Researcher: The target is a bacterial DUF1571 domain-containing protein, and the binder is a 93-residue minibinder.

Target sequence: MSIAAKAKDHSTENRVLAVAKEMASAFQSVGDYTCDVETVFYQGGQHGTGYERYRFKFYFKRKKKIRVDFSEPYPGTIVIYSEGKEEATVIPFGFMPGLKFNLSLKNPMVKTPSGQRLDQTDMGYFIDFVFRSLKKIEQEDGELREEREKVTFFLNALDHVNQEKMGKYRIVISKKNWLPIGIERYKLDGTPVESMQIRNYSINTHLDDHLFHPWDRQ

Starting binder: VRIRLIFDLDVDDELKEKFISAMEVFKDRLGDLDLDLTIRRIKGDDGDLYFAIKLKGNGKSRKFYFSPEELLDFLSNMTDEELKIFFDFLARR

The two are predicted to dock like this:
Amino acid sequence: MSIAAKAKDHSTENRVLAVAKEMASAFQSVGDYTCDVETVFYQGGQHGTGYERYRFKFYFKRKKKIRVDFSEPYPGTIVIYSEGKEEATVIPFGFMPGLKFNLSLKNPMVKTPSGQRLDQTDMGYFIDFVFRSLKKIEQEDGELREEREKVTFFLNALDHVNQEKMGKYRIVISKKNWLPIGIERYKLDGTPVESMQIRNYSINTHLDDHLFHPWDRQ
Amino acid sequence: VRIRLIFDLDVDDELKEKFISAMEVFKDRLGDLDLDLTIRRIKGDDGDLYFAIKLKGNGKSRKFYFSPEELLDFLSNMTDEELKIFFDFLARR
């Protein structure tokens, strides 16, 4: 084995690890954020045919509070999770926040089509998944493409949802904030599973706690 | 309201009776709404049993999943007027 071949492999792995460390470091300073998300689930995940498109505004605040304001497929629906709960609150009509009900985090209505739980949908969870997975990444799967304003990298990992199979990830990172702006997931054979675009990050704006319990009086 | 009950699972008679009783309460509270509901007992990926409620109205179709406990909680925490608003407005949107 040549020294040059080993140096190439370590240089690529070092850069991928460095990007993951930047992501983790950037997220440590995040007290709250919002973003706009568009996600496509191919083959319906569990249902075999077609694809499903989701568009929503995502709200996160530390001690993990999550709010999702849907535009598609459930326009006007709001879903809320607060840490320490085994339930999510669903507000079917956001203009009437008093009309609400609770669902277990296990309920299919508060999971993604691929089965991801609501309390695992934040970027903190995903970045931690990436960092843990780098200790198991195969050397030849550490491809990285760097551009002026973004980095794209690939990793093979056990999927971050409740699946136990290896998959391929293509992750696009903004150099402006070192947060994911694109997450694509594939089966090992290259079949698409999920594609996510994240836009319009607003970070550390001191989100009002009332956003996470809008049924209460101010 | 028109309610269709579908048993996709082979469950014992005791579970069927509990399902039917819950649906009778549901039917009574929804009253005269002009809606079609198809209610199906299914097994989720977690192995738990759910009521899968398919709502049809105004050319749109929506689907809900409730465990028995979730359905009882939902019915207990809403007035009859709120329940009617929920299903009537949701079917139109």

How does it sit?

Modeller: All structures and binding effects here are computed, not measured. Binder strands 3 and 4 lie against target Asn107, Pro108 and Met109, with a backbone hydrogen bond from binder Tyr65 to Asn107. Strand 4 and helix 2 meet target Phe101 and Leu103 on a strand, while helix 3 reaches target loop residues Pro92, Phe93, Phe95 and Leu99. Swaps are always in the binder, and each mutant is compared with the template, the best design so far.

Researcher: Take Glu70 to Arg with Phe89 to Val. Glu70, in helix 2, touches target Leu103 and hydrogen-bonds to Asn107 and the Ser104 backbone. Phe89, in helix 3, rests on target Phe93 and Phe95.

Modeller: The mutant ranks far worse, with no reliable placement on the target. Arginine probably cannot replace glutamate as a hydrogen-bond acceptor, though the smaller valine may contribute.

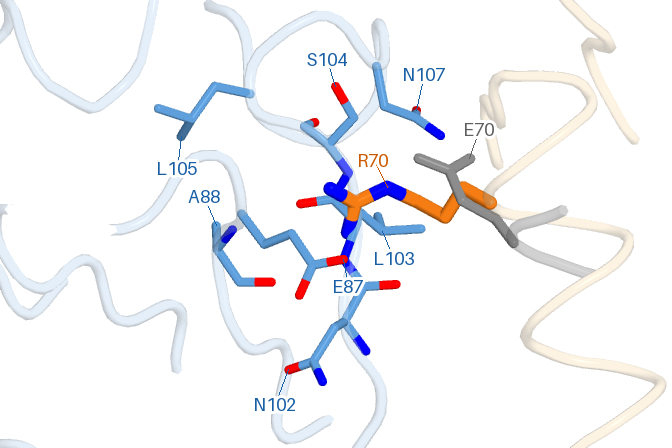
Glu70 to Arg, overlaid on the template's pose near target Leu103, Ser104 and Asn107, with the old side chain gray, the new orange and target residues blue. Dashes in these pictures mark polar contacts in a single prediction; the text follows the consensus of the predictions, so the two can differ.

Researcher: What about Arg62 to Gln with Phe66 to His, both in strand 4? Arg62 grazes target Pro73 and Tyr74, and Phe66 lies against target Phe101 and Leu103.

Modeller: The pair is predicted to be very harmful, and the pose becomes uncertain. Polar histidine likely suits that greasy patch poorly, but the swaps cannot be separated.

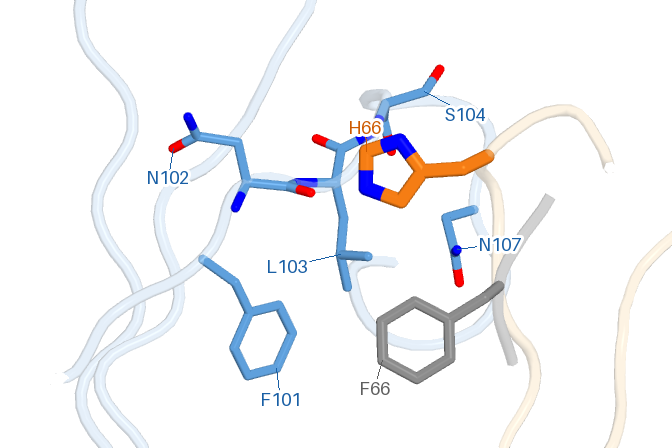
Phe66 to His, overlaid on the template's pose near target Phe101 and Leu103.

Researcher: And Arg41 to Pro, Tyr50 to Phe and Phe89 to Leu? Arg41, in strand 2, has no lasting contact. Tyr50, in strand 3, covers target Asn107 and Pro108, and Phe89 meets target Phe93 and Phe95.

Modeller: The modelled interface improves, and this becomes the template. Phe50 keeps the same partners, suggesting the hydroxyl is dispensable. Leu89 retains only target Phe93, Pro41 stays clear, and binder Asp45 gains a salt bridge to target Lys111. No single swap can take the credit.

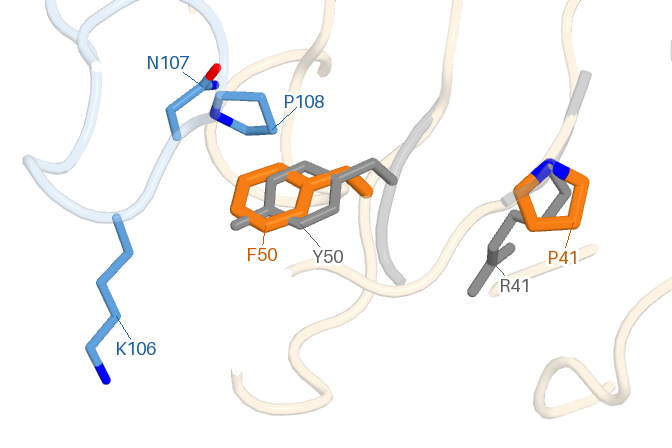
Tyr50 to Phe and Arg41 to Pro, shown with target Lys106, Asn107 and Pro108.

Researcher: How about Phe66 to Asn with Phe86 to Ser? Phe66 contacts target Phe101 and Leu103, while Phe86, in helix 3, contacts target Pro92, Leu99 and Phe101.

Modeller: This ranks much worse and yields no trustworthy pose. Trading both rings for small polar groups presumably strips the hydrophobic cover from target Phe101.

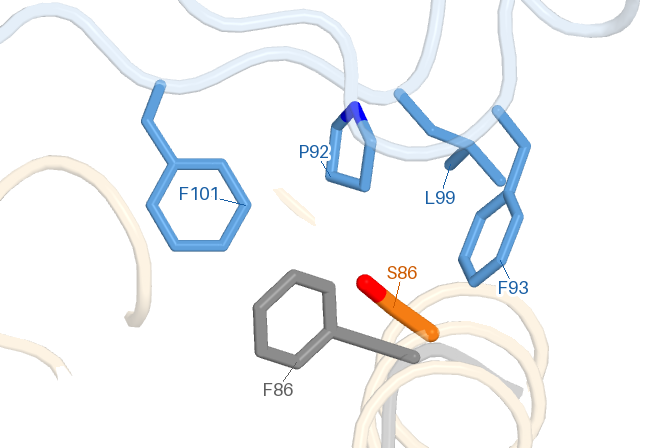
Phe86 to Ser near target Pro92, Leu99 and Phe101.

Researcher: Consider Phe50 to His and Leu89 to Tyr. Phe50 sits on target Asn107 and Pro108, and Leu89 on target Phe93.

Modeller: The modelled interface deteriorates. His50 only brushes target Asn107, whereas Tyr89 reaches both target Phe93 and Phe95. Lost packing against the proline is the likelier cost.

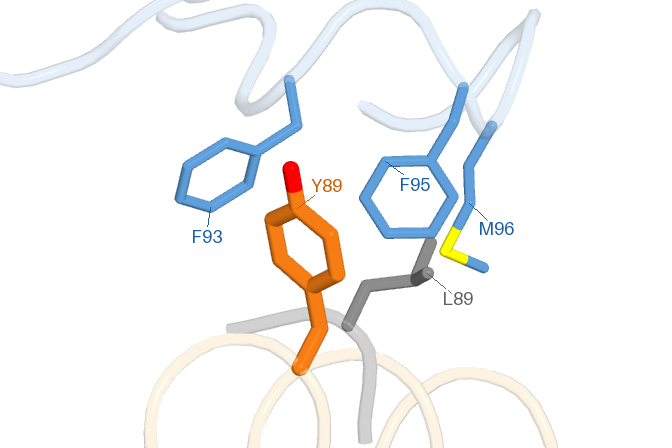
Leu89 to Tyr near target Phe93, Phe95 and Met96.

Researcher: Suppose helix 3 gets Glu82 to Asp and Leu89 to Glu. The old residues touch target Leu99 and Phe93, respectively.

Modeller: That is predicted to be harmless but no gain, so the template stays. Both contacts persist. Position 89 tolerates a charge here, perhaps because it lies at the rim, where a carboxylate can reach water.

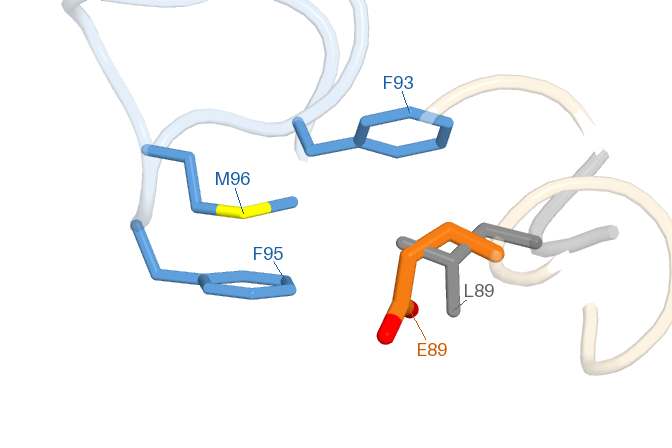
Leu89 to Glu near target Phe93, Phe95 and Met96.

Researcher: What of Phe64 to Asp with Leu90 to Ile? Phe64, in strand 4, leans on target Met109, and Leu90, in helix 3, on target Phe93.

Modeller: The ranking is far worse, although both new residues keep those partners. The contacts alone don't explain it. I suspect aspartate, which is costly to bury beside methionine and poorly suited to a strand.

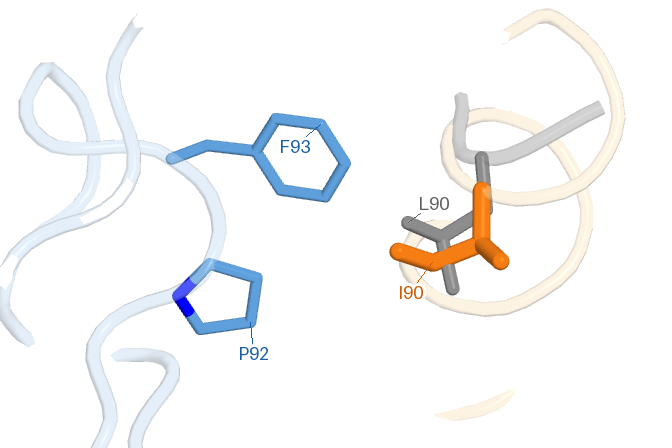
Leu90 to Ile near target Pro92 and Phe93.

Researcher: And Phe74 to Leu with Leu90 to Ser? Phe74, in helix 2, meets target Phe101, and Leu90 meets target Phe93.

Modeller: This ranks better, and both swaps carry forward. Leu74 still lies against target Phe101, while Ser90 scarcely reaches target Phe93. A large hydrophobic residue seems unnecessary at 90, but the contacts give no clear reason for the gain.

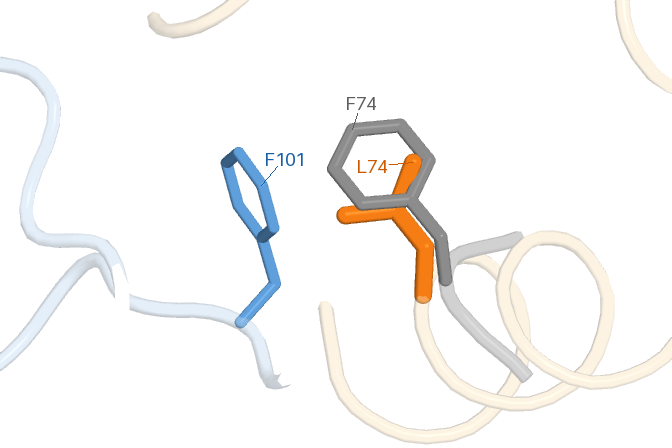
Phe74 to Leu beside target Phe101.

Researcher: Take Phe66 to Lys with Glu70 to Arg. Phe66 covers target Phe101 and Leu103, and Glu70 bonds to target Ser104 and Asn107.

Modeller: The predicted harm is large, with no dependable pose. Lysine would put a charge on a hydrophobic patch and arginine would remove an acceptor, so either could be responsible.

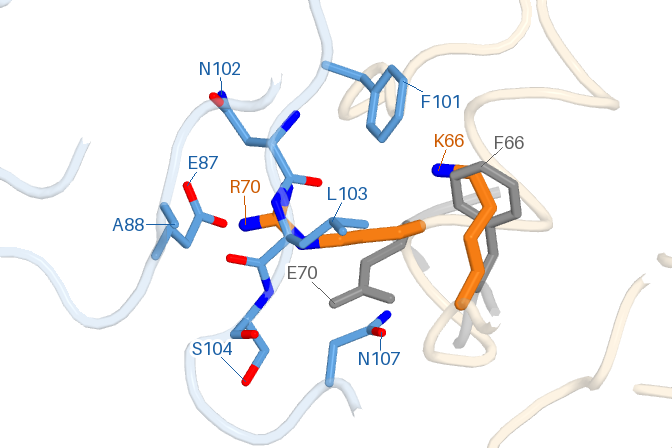
Glu70 to Arg and Phe66 to Lys, overlaid on the template's pose near target Phe101, Leu103, Ser104 and Asn107.

Researcher: How does Leu55 to Val with Phe86 to Leu fare? Leu55, in strand 3, makes no consistent target contact. Phe86 now touches target Pro92, Phe93 and Phe101.

Modeller: The swaps are predicted to be helpful, and the template takes both. Val55 stays off the target, Leu86 keeps target Pro92 and Phe101, and binder Phe64 now reaches Phe101 too. The smaller leucine may allow closer packing, or valine may suit the strand better.

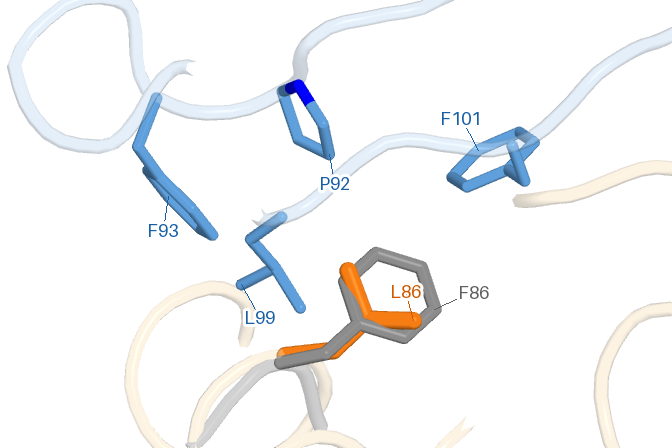
Phe86 to Leu near target Pro92, Phe93, Leu99 and Phe101.

Researcher: What about Asp46 to Trp, Glu70 to Ala and Arg93 to Ile? Loop residue Asp46 skims target Lys106, Glu70 bonds to target Ser104 and Asn107, and the binder's terminal Arg93 rests on target Phe93.

Modeller: The mutant ranks worse. Trp46 finds no stable partner, Ile93 keeps target Phe93, and Ala70 only grazes target Asn102 and Leu103. The missing hydrogen bonds are the most plausible cause.

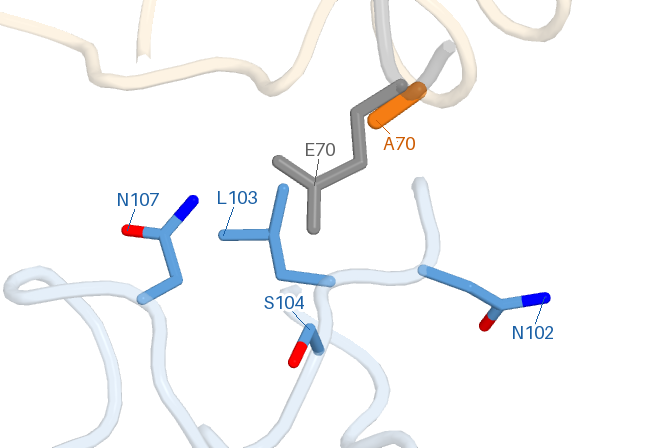
Glu70 to Ala near target Leu103, Ser104 and Asn107.

Researcher: And Asp48 to Lys with Glu70 to His? Asp48, in strand 3, forms a salt bridge with target Lys106, and Glu70 makes its bonds to target Ser104 and Asn107.

Modeller: The modelled interface deteriorates sharply. The binder shifts, and neither new residue holds a contact. Lys48 would face a like charge, and histidine apparently cannot reproduce glutamate's bonds.

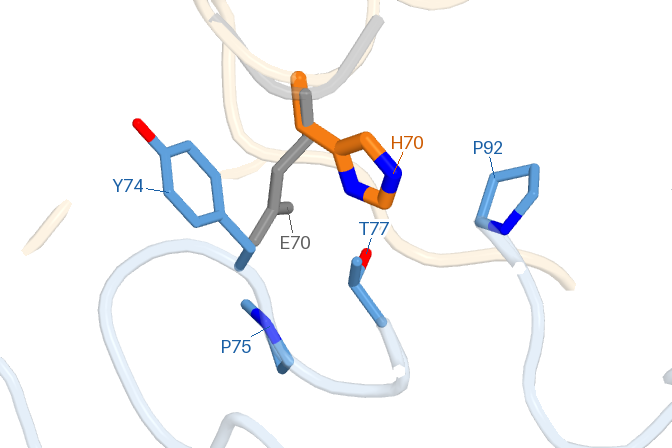
Glu70 to His, with the old binder overlaid on the mutant's pose, shown with target Tyr74, Pro75, Thr77 and Pro92.

Researcher: Consider Pro41 to Ile with Leu74 to Phe. Pro41 has no regular target partner, and Leu74 touches target Phe101.

Modeller: The ranking is about level, so the template stands. Ile41 stays clear and Phe74 meets target Phe101. Binder Leu86 trades target Phe101 for Phe93, and binder Arg62 gains packing and a hydrogen bond to the backbone of target Pro92. Either leucine or phenylalanine seems workable at 74.

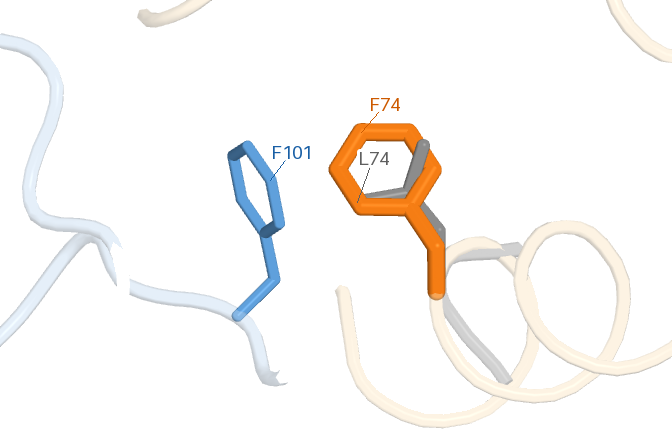
Leu74 to Phe beside target Phe101.

Researcher: How about Phe64 to Val, Tyr65 to Met and Leu89 to Val? Phe64 spans target Phe101 and Met109. Tyr65 bonds to target Asn107 and touches Pro108 and Met109, and Leu89 contacts target Phe93.

Modeller: Together they are predicted to be harmful. Met65 keeps its contacts, including the backbone bond, which needs no particular side chain. Val64 loses target Phe101 and Val89 loses target Phe93, so valine may be too short. Binder Met78 and Ile85 pick up those rings, respectively, but binder Arg62 lets go of target Tyr74 and Thr77.

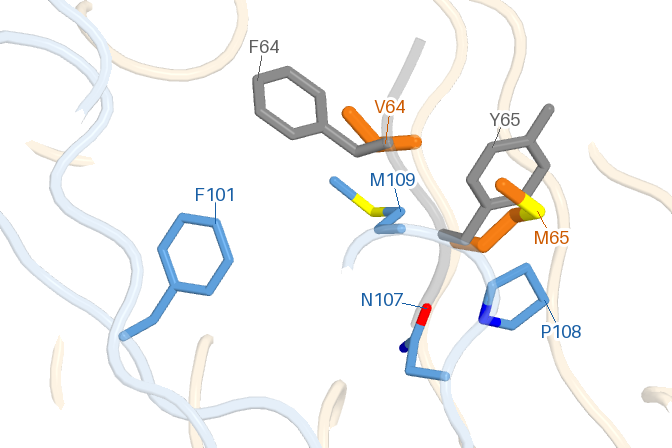
Tyr65 to Met and Phe64 to Val near target Phe101, Asn107, Pro108 and Met109.

Researcher: What of Arg62 to Ile with Leu74 to Gln? Arg62 now lies along target Tyr74 and hydrogen-bonds to Thr77, while binder Leu74 contacts target Phe101.

Modeller: This ranks much worse. Ile62 makes no lasting contact, and Gln74 still touches target Phe101. Both the lost hydrogen bond and a polar amide against that ring could be costly.

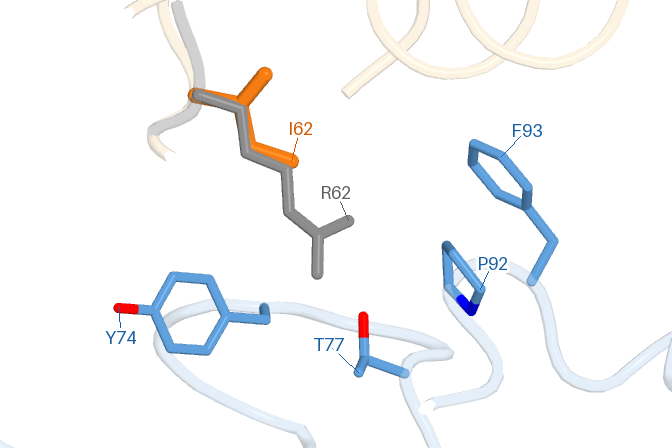
Arg62 to Ile, shown with target Tyr74, Thr77, Pro92 and Phe93.

Researcher: Take Glu70 to Lys, Leu74 to Phe and Leu86 to Met. Glu70 bonds to target Ser104 and Asn107, both leucines touch target Phe101, and Leu86 also meets target Pro92.

Modeller: The modelled interface deteriorates badly. Phe74 and Met86 keep their partners, while Lys70 turns to a salt bridge with target Glu87 and a bond to the Asn102 backbone. Since Phe74 is tolerated in another mutant, lysine is the main suspect, its new bonds apparently a poor substitute for glutamate's.

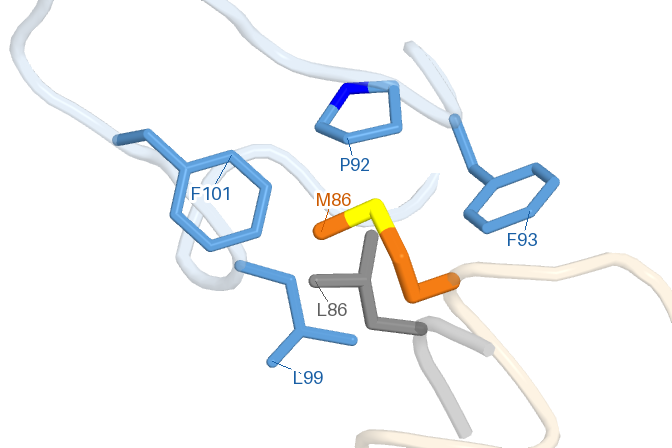
Leu86 to Met near target Pro92, Phe93, Leu99 and Phe101.

Researcher: And Phe64 to Tyr with Leu74 to Ile? Both old residues contact target Phe101, and Phe64 also touches target Met109.

Modeller: It ranks worse despite keeping those contacts. Binder Met78 gains target Phe101 and Ile85 gains target Phe93, while binder Arg62 loses target Tyr74 and Leu89 loses target Phe93. The added hydroxyl or isoleucine's branching may disturb the fit, but the cause is unclear.

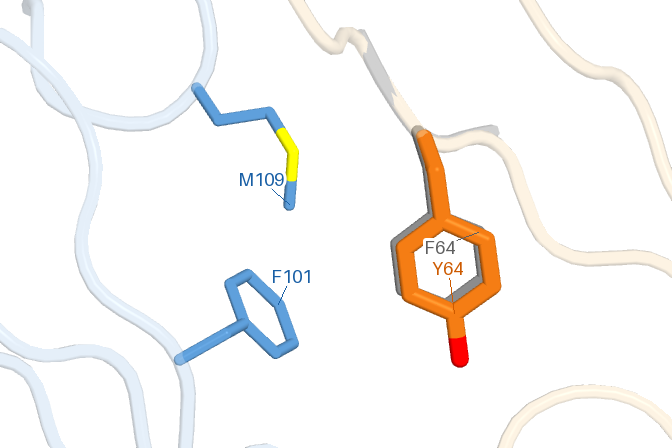
Phe64 to Tyr near target Phe101 and Met109.

Researcher: What about Glu70 to Arg with Leu74 to Ser? These helix 2 residues supply the bonds to target Ser104 and Asn107 and packing on target Phe101, respectively.

Modeller: The pair is predicted to be severely harmful. The binder moves, neither new residue keeps a contact, and binder Phe64 loses target Phe101. Helix 2 likely gives up its polar and hydrophobic anchors at once.

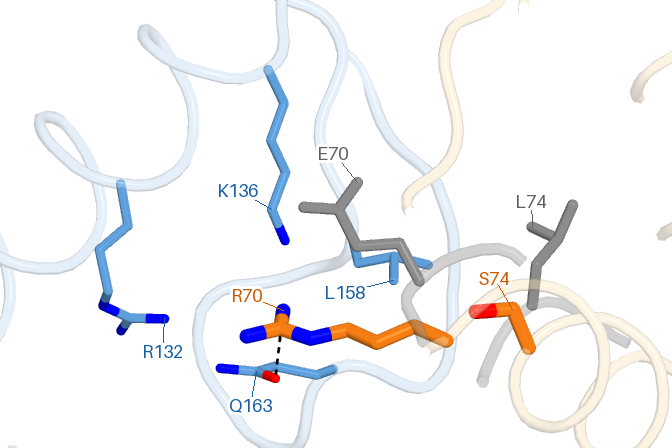
Glu70 to Arg and Leu74 to Ser, with the old binder overlaid on the mutant's pose, shown with target Arg132, Lys136, Leu158 and Gln163.

Researcher: Which design comes out best?

Modeller: The template carrying Pro41, Phe50, Val55, Leu74, Leu86, Leu89 and Ser90. It ranks far better than the start, and its predicted interface is confident.

Final binder: VRIRLIFDLDVDDELKEKFISAMEVFKDRLGDLDLDLTIRPIKGDDGDLFFAIKVKGNGKSRKFYFSPEELLDLLSNMTDEELKILFDLSARR

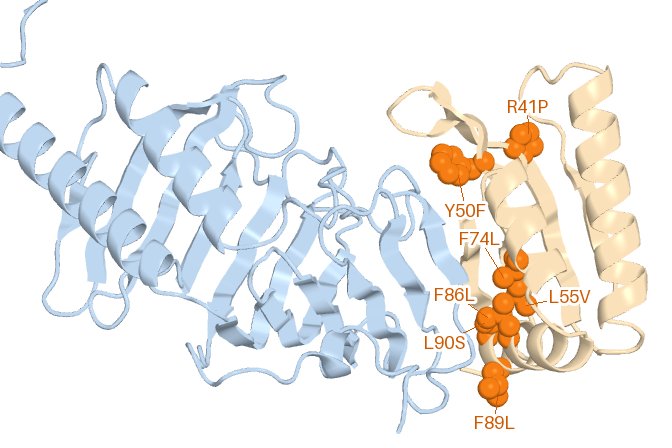
The whole final complex, with the target pale blue, the binder pale orange and side chains that differ from the start as orange spheres.

Researcher: What does this target want from a binder?

Modeller: The swaps all come in groups, so single-position lessons are inferences. The predictions favor hydrophobic cover around target Phe101, Leu103 and Met109, from binder Phe64, Phe66, Leu86 and leucine or phenylalanine at 74. They also favor Phe50 on target Pro108, the backbone bond from binder position 65, and above all Glu70 bonding to target Ser104 and Asn107, since every mutant replacing it ranks worse.

At the edges, they favor binder Arg62 by target Tyr74 and Thr77, with binder Asp45 and Asp48 facing target Lys111 and Lys106. Binder positions 82, 89 and 90 look more forgiving. The predictions argue against a positive charge at 48 or 70, and against polar or charged side chains at 64, 66, 74 and 86.